# A nanobody against a Halobacteriales glycerophosphodiester phosphodiesterase

Target, glycerophosphodiester phosphodiesterase: MDLIAHRGFAGLSPENLPASFETAAETADAIEFDVRPCGTGDPVVFHDAVLDRLTDATGRVDATSPEELRSLSVLGTGTGVPTLDDALDAIPRSVAVEAELKHPDGVLAPETATAPDGGFVDTVVETLAATPHRVTVASFDPDLIAAVADRSRLPTALLTADGSGVDRAAELGCRRLHAPHEWLLAPDSGLIDRARDVGLDVYAWTVRRSETATALADRGVDGCIADWPDVVT

Starting nanobody, numbered sequentially along the chain: QVQLVESGGGLVQAGGSLRLSCTASGRISSSNSMAWFRQAPGKEREFLATVAGAYGGTYYMDSVKGRFTISRDKGKNTVYLQMDSLKPEDTAVYYCTAVVRDLDKELYWGQGTQVTVSS

The two are predicted to dock like this:
């Protein structure tokens, strides 16, 4: 079962930072990080739509210049917000990359979501297609998945929020379905078998216990997204 | 912040019906998927049904299909579980859950509501 380091093992070290990726690469099969546009539309590695929780600043990421983002201190580390290139440079070529694409405002409802910016997606795809790493692009947003699929041959994964995600991921041409471990482990869920019937690999999130990882492996789940390295032995 | 509040539990005789409600607040919207789980005494939590937000549709476990119906009132940000033909083995604490996109990869849980089905 593959081990994917969620934001570079967010339970162990500061999330979404190059130093955390370097450490995670010692044990992980892949490193997962979050990608969103900054004020210029260029891709940066940052989970939230606003700066307030993770930095010494306030305001929207999509209204902040790359120069200002570089000058911030993420989680008190003195390290600024990384670019997509900074994240890739920190990860050894032997370790796979899982890039989760986010909307600029982080809003989940379609009625409030900003439409995918073609320039942002073009830049992300161009950067990820040029790197020597094995790359998968993931999102909760099927429109972002479709935009990546229209522009590239990069493998994609749908992060499902419900039981209909199997059919939606297949329709989108995804290689993987990423689902909550609670749904995958539920008695008689059938999600794993349904995903396999349509040719999808199944990855679980967010795994924090080795007992959970063992149960998932026994069900034939292909990988797990985890906050800690020692969930898989 | 994310809050889920279940209601509508209680005591009912076998063969009876109950309707559970779950009202969501905070960062949960009609585009988020919501689900029902239950936990009987001495058992693990069991997934029952989900209603999709972004992709549409409903999904049921075979154990409750045809007896339980999940539905959503988008205007009230509320999900319902209609439970018909109740059996003593349906006695459990019923939990509402949600997935919030672009937050941590987590299921968010309500406090639960007790359903007791007497023989």

All structures described here, and all gains, losses and neutral effects, were computed rather than measured.

## The CDR3 loop

The first variant changed binder D to H at position 102. The aspartate had formed a salt bridge with target K102, rested against G106 and lain near the like charge of E100. The predicted strength of binding shrank. Histidine could not be placed reliably, but the result suggested that a negative charge here was worth any repulsion from target E100.

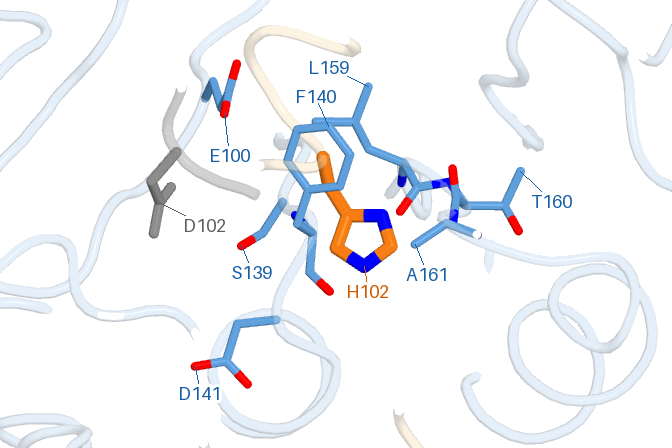
D to H at position 102, overlaid on the earlier pose, with the old side chain gray, the new one orange and target residues, including E100, F140 and D141, blue. Each close-up shows one of several predicted models, with close polar atoms joined by dashes; a bond that most other predictions lack is treated as absent in the text.

Next came E to F at position 106, where the binder's glutamate had paired with target R208. This was a computed loss for binding. The new contacts were uncertain, and the likely cost was the salt bridge, which an uncharged ring cannot form.

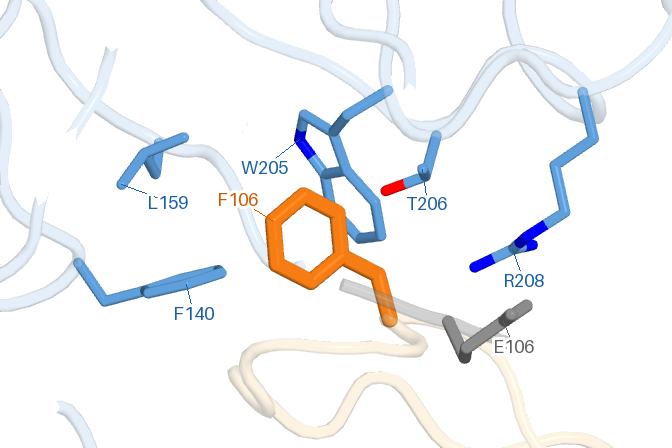
E to F at position 106, overlaid on the earlier pose, near target W205, T206 and R208.

## CDR2 and the end of CDR3

The replacement of A with Y at position 54 altered a CDR2 residue that had no lasting contact with the target. In the prediction, the variant looked about as good as the starting design, which was kept. Tyrosine found no steady partner either, which probably explained the result, although binder V99 gained packing against target F140 and binder L103 a backbone hydrogen bond to target H47.

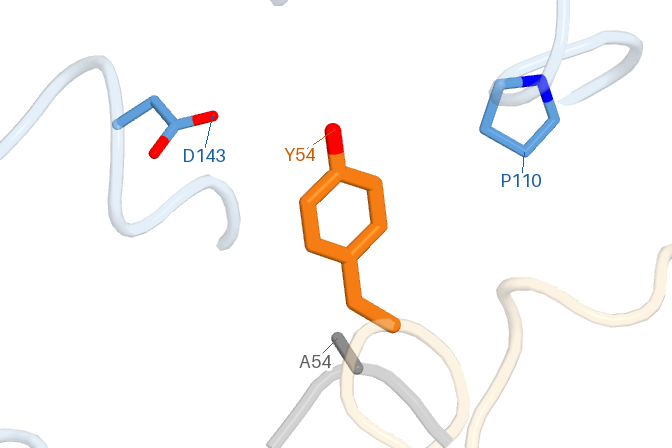
A to Y at position 54, with target P110 and D143.

In CDR3, L to N at position 107 replaced a leucine that had lain against target E182. The predicted consequence for complex formation was a loss. No dependable arrangement emerged, but the polar amide may have been a poor substitute for a hydrocarbon surface beside the glutamate's carbon chain.

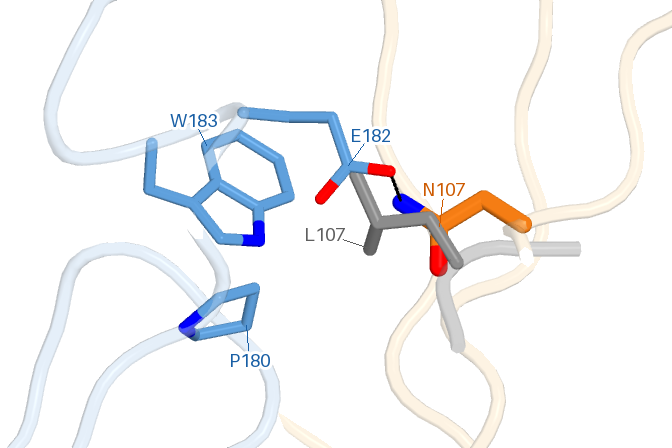
L to N at position 107, with target P180, E182 and W183.

Another variant changed K to A at position 105. This binder lysine had formed salt bridges with target E32 and E100, packed against L159 and W205, and hydrogen-bonded through its backbone to T206. With alanine, the binder was predicted to hold the target less firmly. Its placement was unresolved, but a methyl group could presumably neither reach the acids nor fill the space left by lysine's long chain.

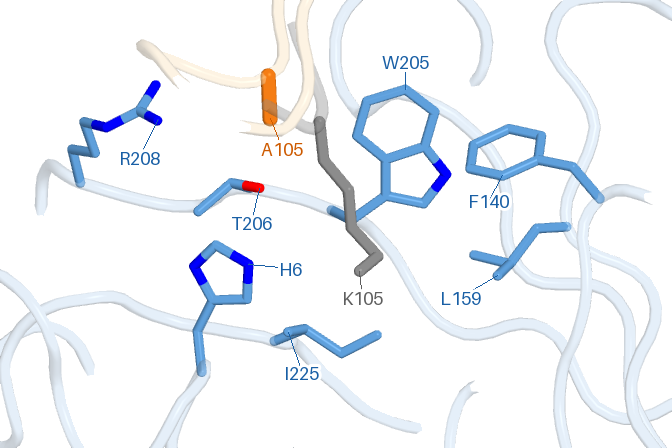
K to A at position 105, with target L159, W205 and T206.

In CDR2, Y to M at position 59 removed a ring that had leaned on target R194. According to the structural model, binding decreased. Methionine's contacts could not be assigned. A flexible thioether may have offered arginine a poorer surface than a flat aromatic ring did.

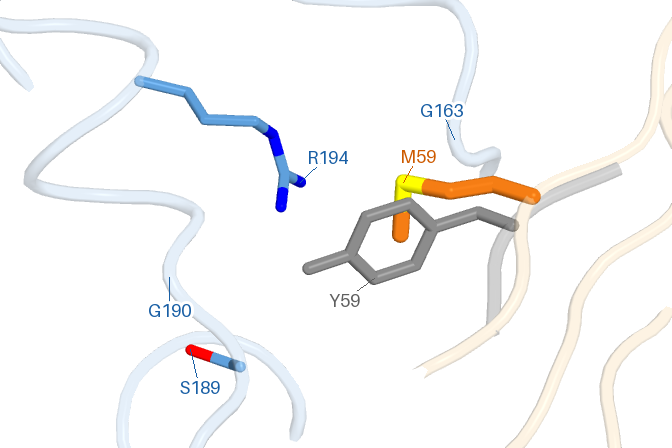
Y to M at position 59, with target G163, S189 and R194.

The replacement of T with R at position 50 involved a binder threonine that had only grazed target D162, G163 and W183. The computed strength of binding fell. The geometry remained uncertain, but arginine may have been too large for this spot, despite the nearby acid. The starting nanobody remained the best design so far.

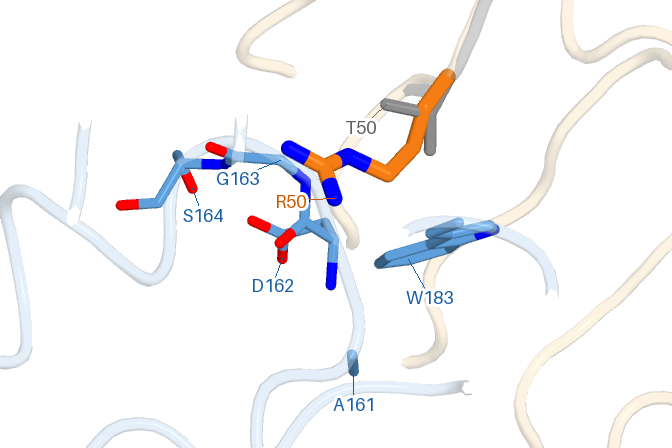
T to R at position 50, overlaid on the earlier pose, near target D162, G163 and W183.

## Across the CDR loops

One variant combined S to Q at position 31, N to D at position 32 and A to S at position 52. In CDR1, S31 had touched target P110 and N32 had lacked a steady partner, while A52 in CDR2 had rested on target D162. Together, the replacements were a predicted gain for binding, and all were carried forward.

Binder S52 now hydrogen-bonded to target D162, whereas Q31 merely brushed target V107 and D32 made no lasting contact. Binder L103 gained a backbone hydrogen bond to target H47, and binder D102 lost both its salt bridge to target K102 and its proximity to target E100. The serine hydroxyl was a plausible contributor, but no variant isolated it.

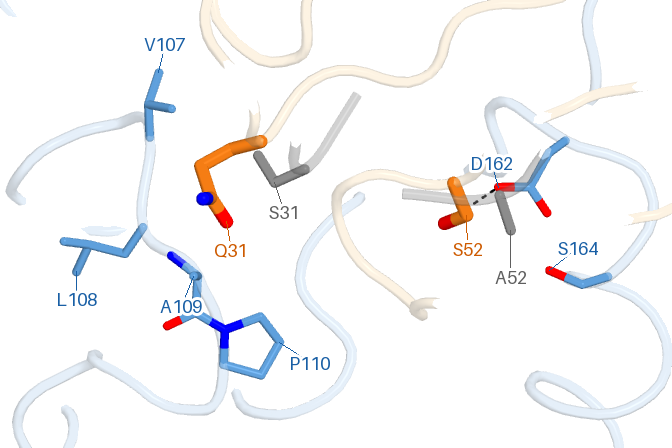
S to Q at position 31 and A to S at position 52, with target V107, P110 and D162.

Onto this design went Y to R at position 55, Y to Q at position 59 and D to E at position 102. Binder Y55 had touched target P142, Y59 had met target G163 and hydrogen-bonded to R194, and D102 had paired with target R36 while touching V107. In the prediction, the variant looked like a step backward, and it was dropped. It had no trustworthy geometry. Losing the tyrosine at 59 or bringing a positive charge to 55 might have hurt, but these effects could not be separated.

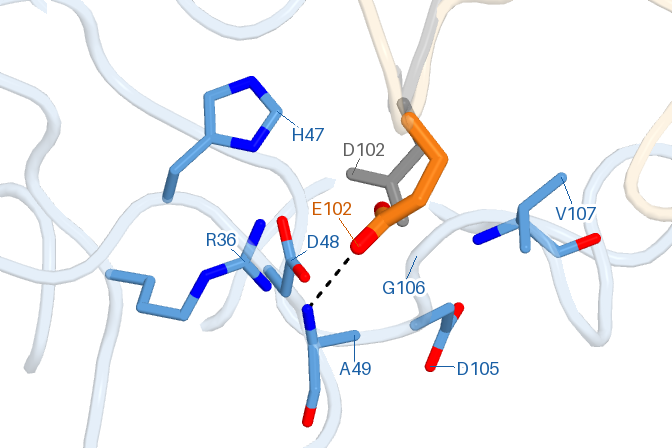
D to E at position 102 within the combined variant, with target R36, G106 and V107.

The next variant carried D to E at position 102 alone, again replacing the aspartate beside target R36 and V107. It made no appreciable difference to modelled complex formation and was not kept. Glutamate retained those contacts and also reached target G106, suggesting that either acid could serve in this setting.

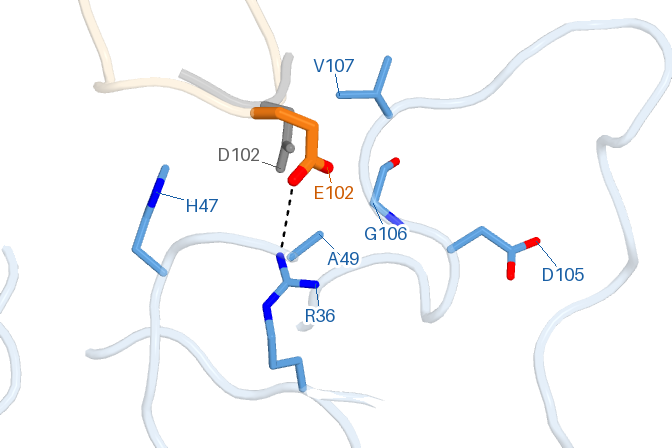
D to E at position 102 alone, with target R36, G106 and V107.

In CDR1, Q to H at position 31 replaced the glutamine that had skimmed target V107. The binder was expected to hold the target about as firmly, and glutamine stayed. Histidine only grazed target L108 through E111, probably too lightly to matter.

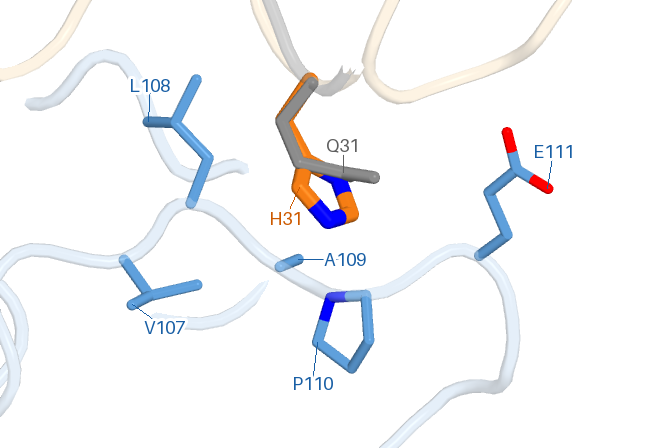
Q to H at position 31, beside target V107 through E111.

## The tip of CDR2

The replacement of Y with D at position 55 removed the binder ring lying against target P142. According to the structural model, binding increased, and this became the best design so far. Aspartate had no steady partner, and binder K105 lost packing against target F140, so the contacts did not explain the gain.

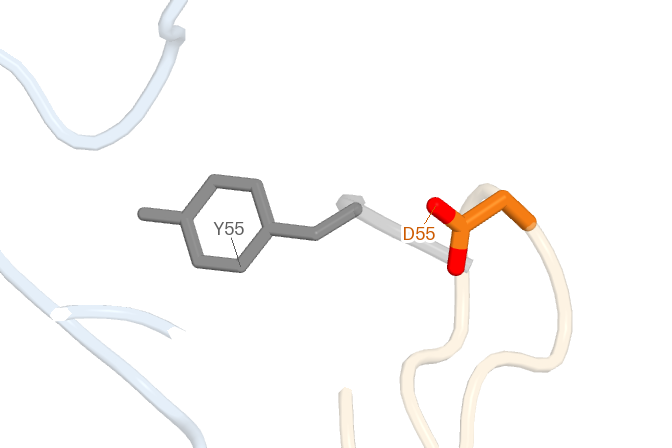
Y to D at position 55, with the old binder laid onto the new pose and no target residue close enough to be drawn.

With D55 in place, A to Y at position 54 was tried again, the alanine still lacking a stable contact. The predicted strength of binding grew, and the tyrosine was retained. It packed against target P142 and R168 and hydrogen-bonded to D143. Binder D55 gained a salt bridge to target R168, while binder D102 and K105 renewed their contacts with target R36 and F140, respectively. Since the same replacement had been neutral beside Y55, removing that ring may have freed the surface around target P142, although the designs also differed at positions 31, 32 and 52.

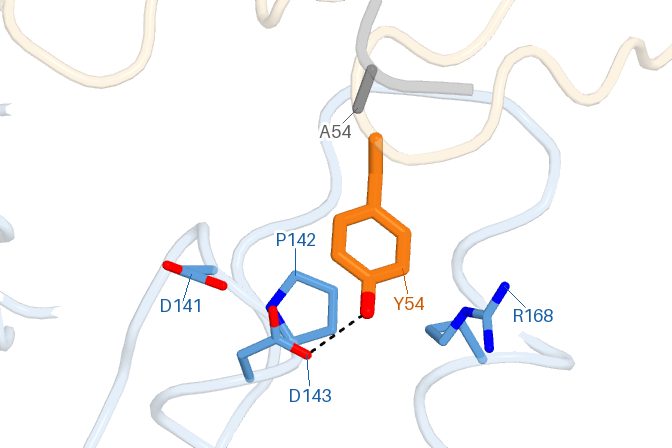
A to Y at position 54, with target P142, D143 and R168.

## CDR3 beside target R36

On this background, D to E at position 102 once more lengthened the binder acid paired with target R36. This was a computed gain for binding, and it was kept. Glutamate preserved the salt bridge and touched target G106, while binder T50 gained a hydrogen bond to the backbone of target G163. Similar glutamate contacts had earlier brought no benefit, so the longer side chain perhaps suited the binder only as the remodelled CDR2 had seated it.

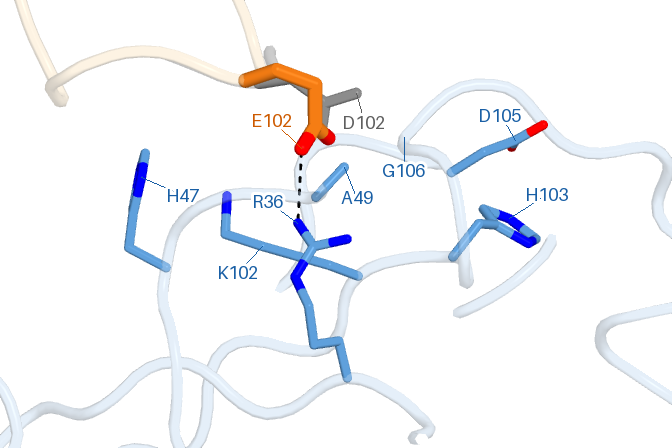
D to E at position 102, with target R36, K102 and G106.

## The whole interface

The best design overall carried Q31, D32, S52, Y54, D55 and E102. It was predicted to bind far better than the starting nanobody, with a confidently modelled interface.

Final sequence: QVQLVESGGGLVQAGGSLRLSCTASGRISSQDSMAWFRQAPGKEREFLATVSGYDGGTYYMDSVKGRFTISRDKGKNTVYLQMDSLKPEDTAVYYCTAVVRELDKELYWGQGTQVTVSS

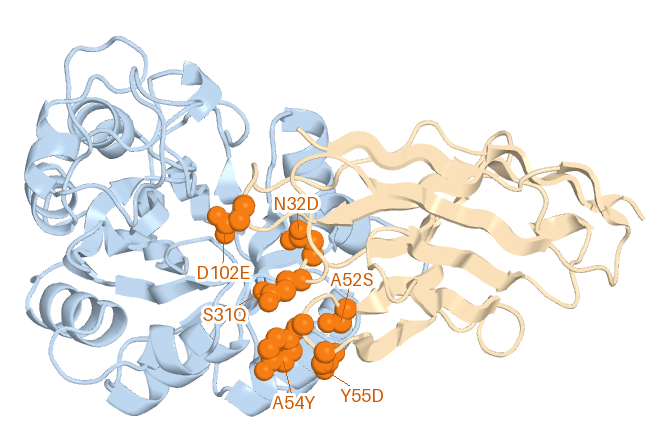
The final complex, with the target pale blue, the binder pale orange and side chains that differ from the start as orange spheres.

The predictions favored a CDR3 that matched the target's charges: a lysine at 105 reaching target E32 and E100, an acid at 106 for target R208, and an acid at 102 for target R36, preferably glutamate once CDR2 had changed. Binder L107 and framework F37, F47 and W109 supplied nonpolar surfaces for the patch at target E182 and W183.

In CDR2, they favored tyrosine at 54 with aspartate at 55, facing target P142, D143 and R168, and tyrosine at 59 against target R194. Small hydroxyl-bearing residues at 50 and 52 fitted beside target D162, while position 31 accepted glutamine or histidine. The predictions argued against removing the charges at 102, 105 or 106, placing arginine at 50, making 107 polar or giving up the ring at 59.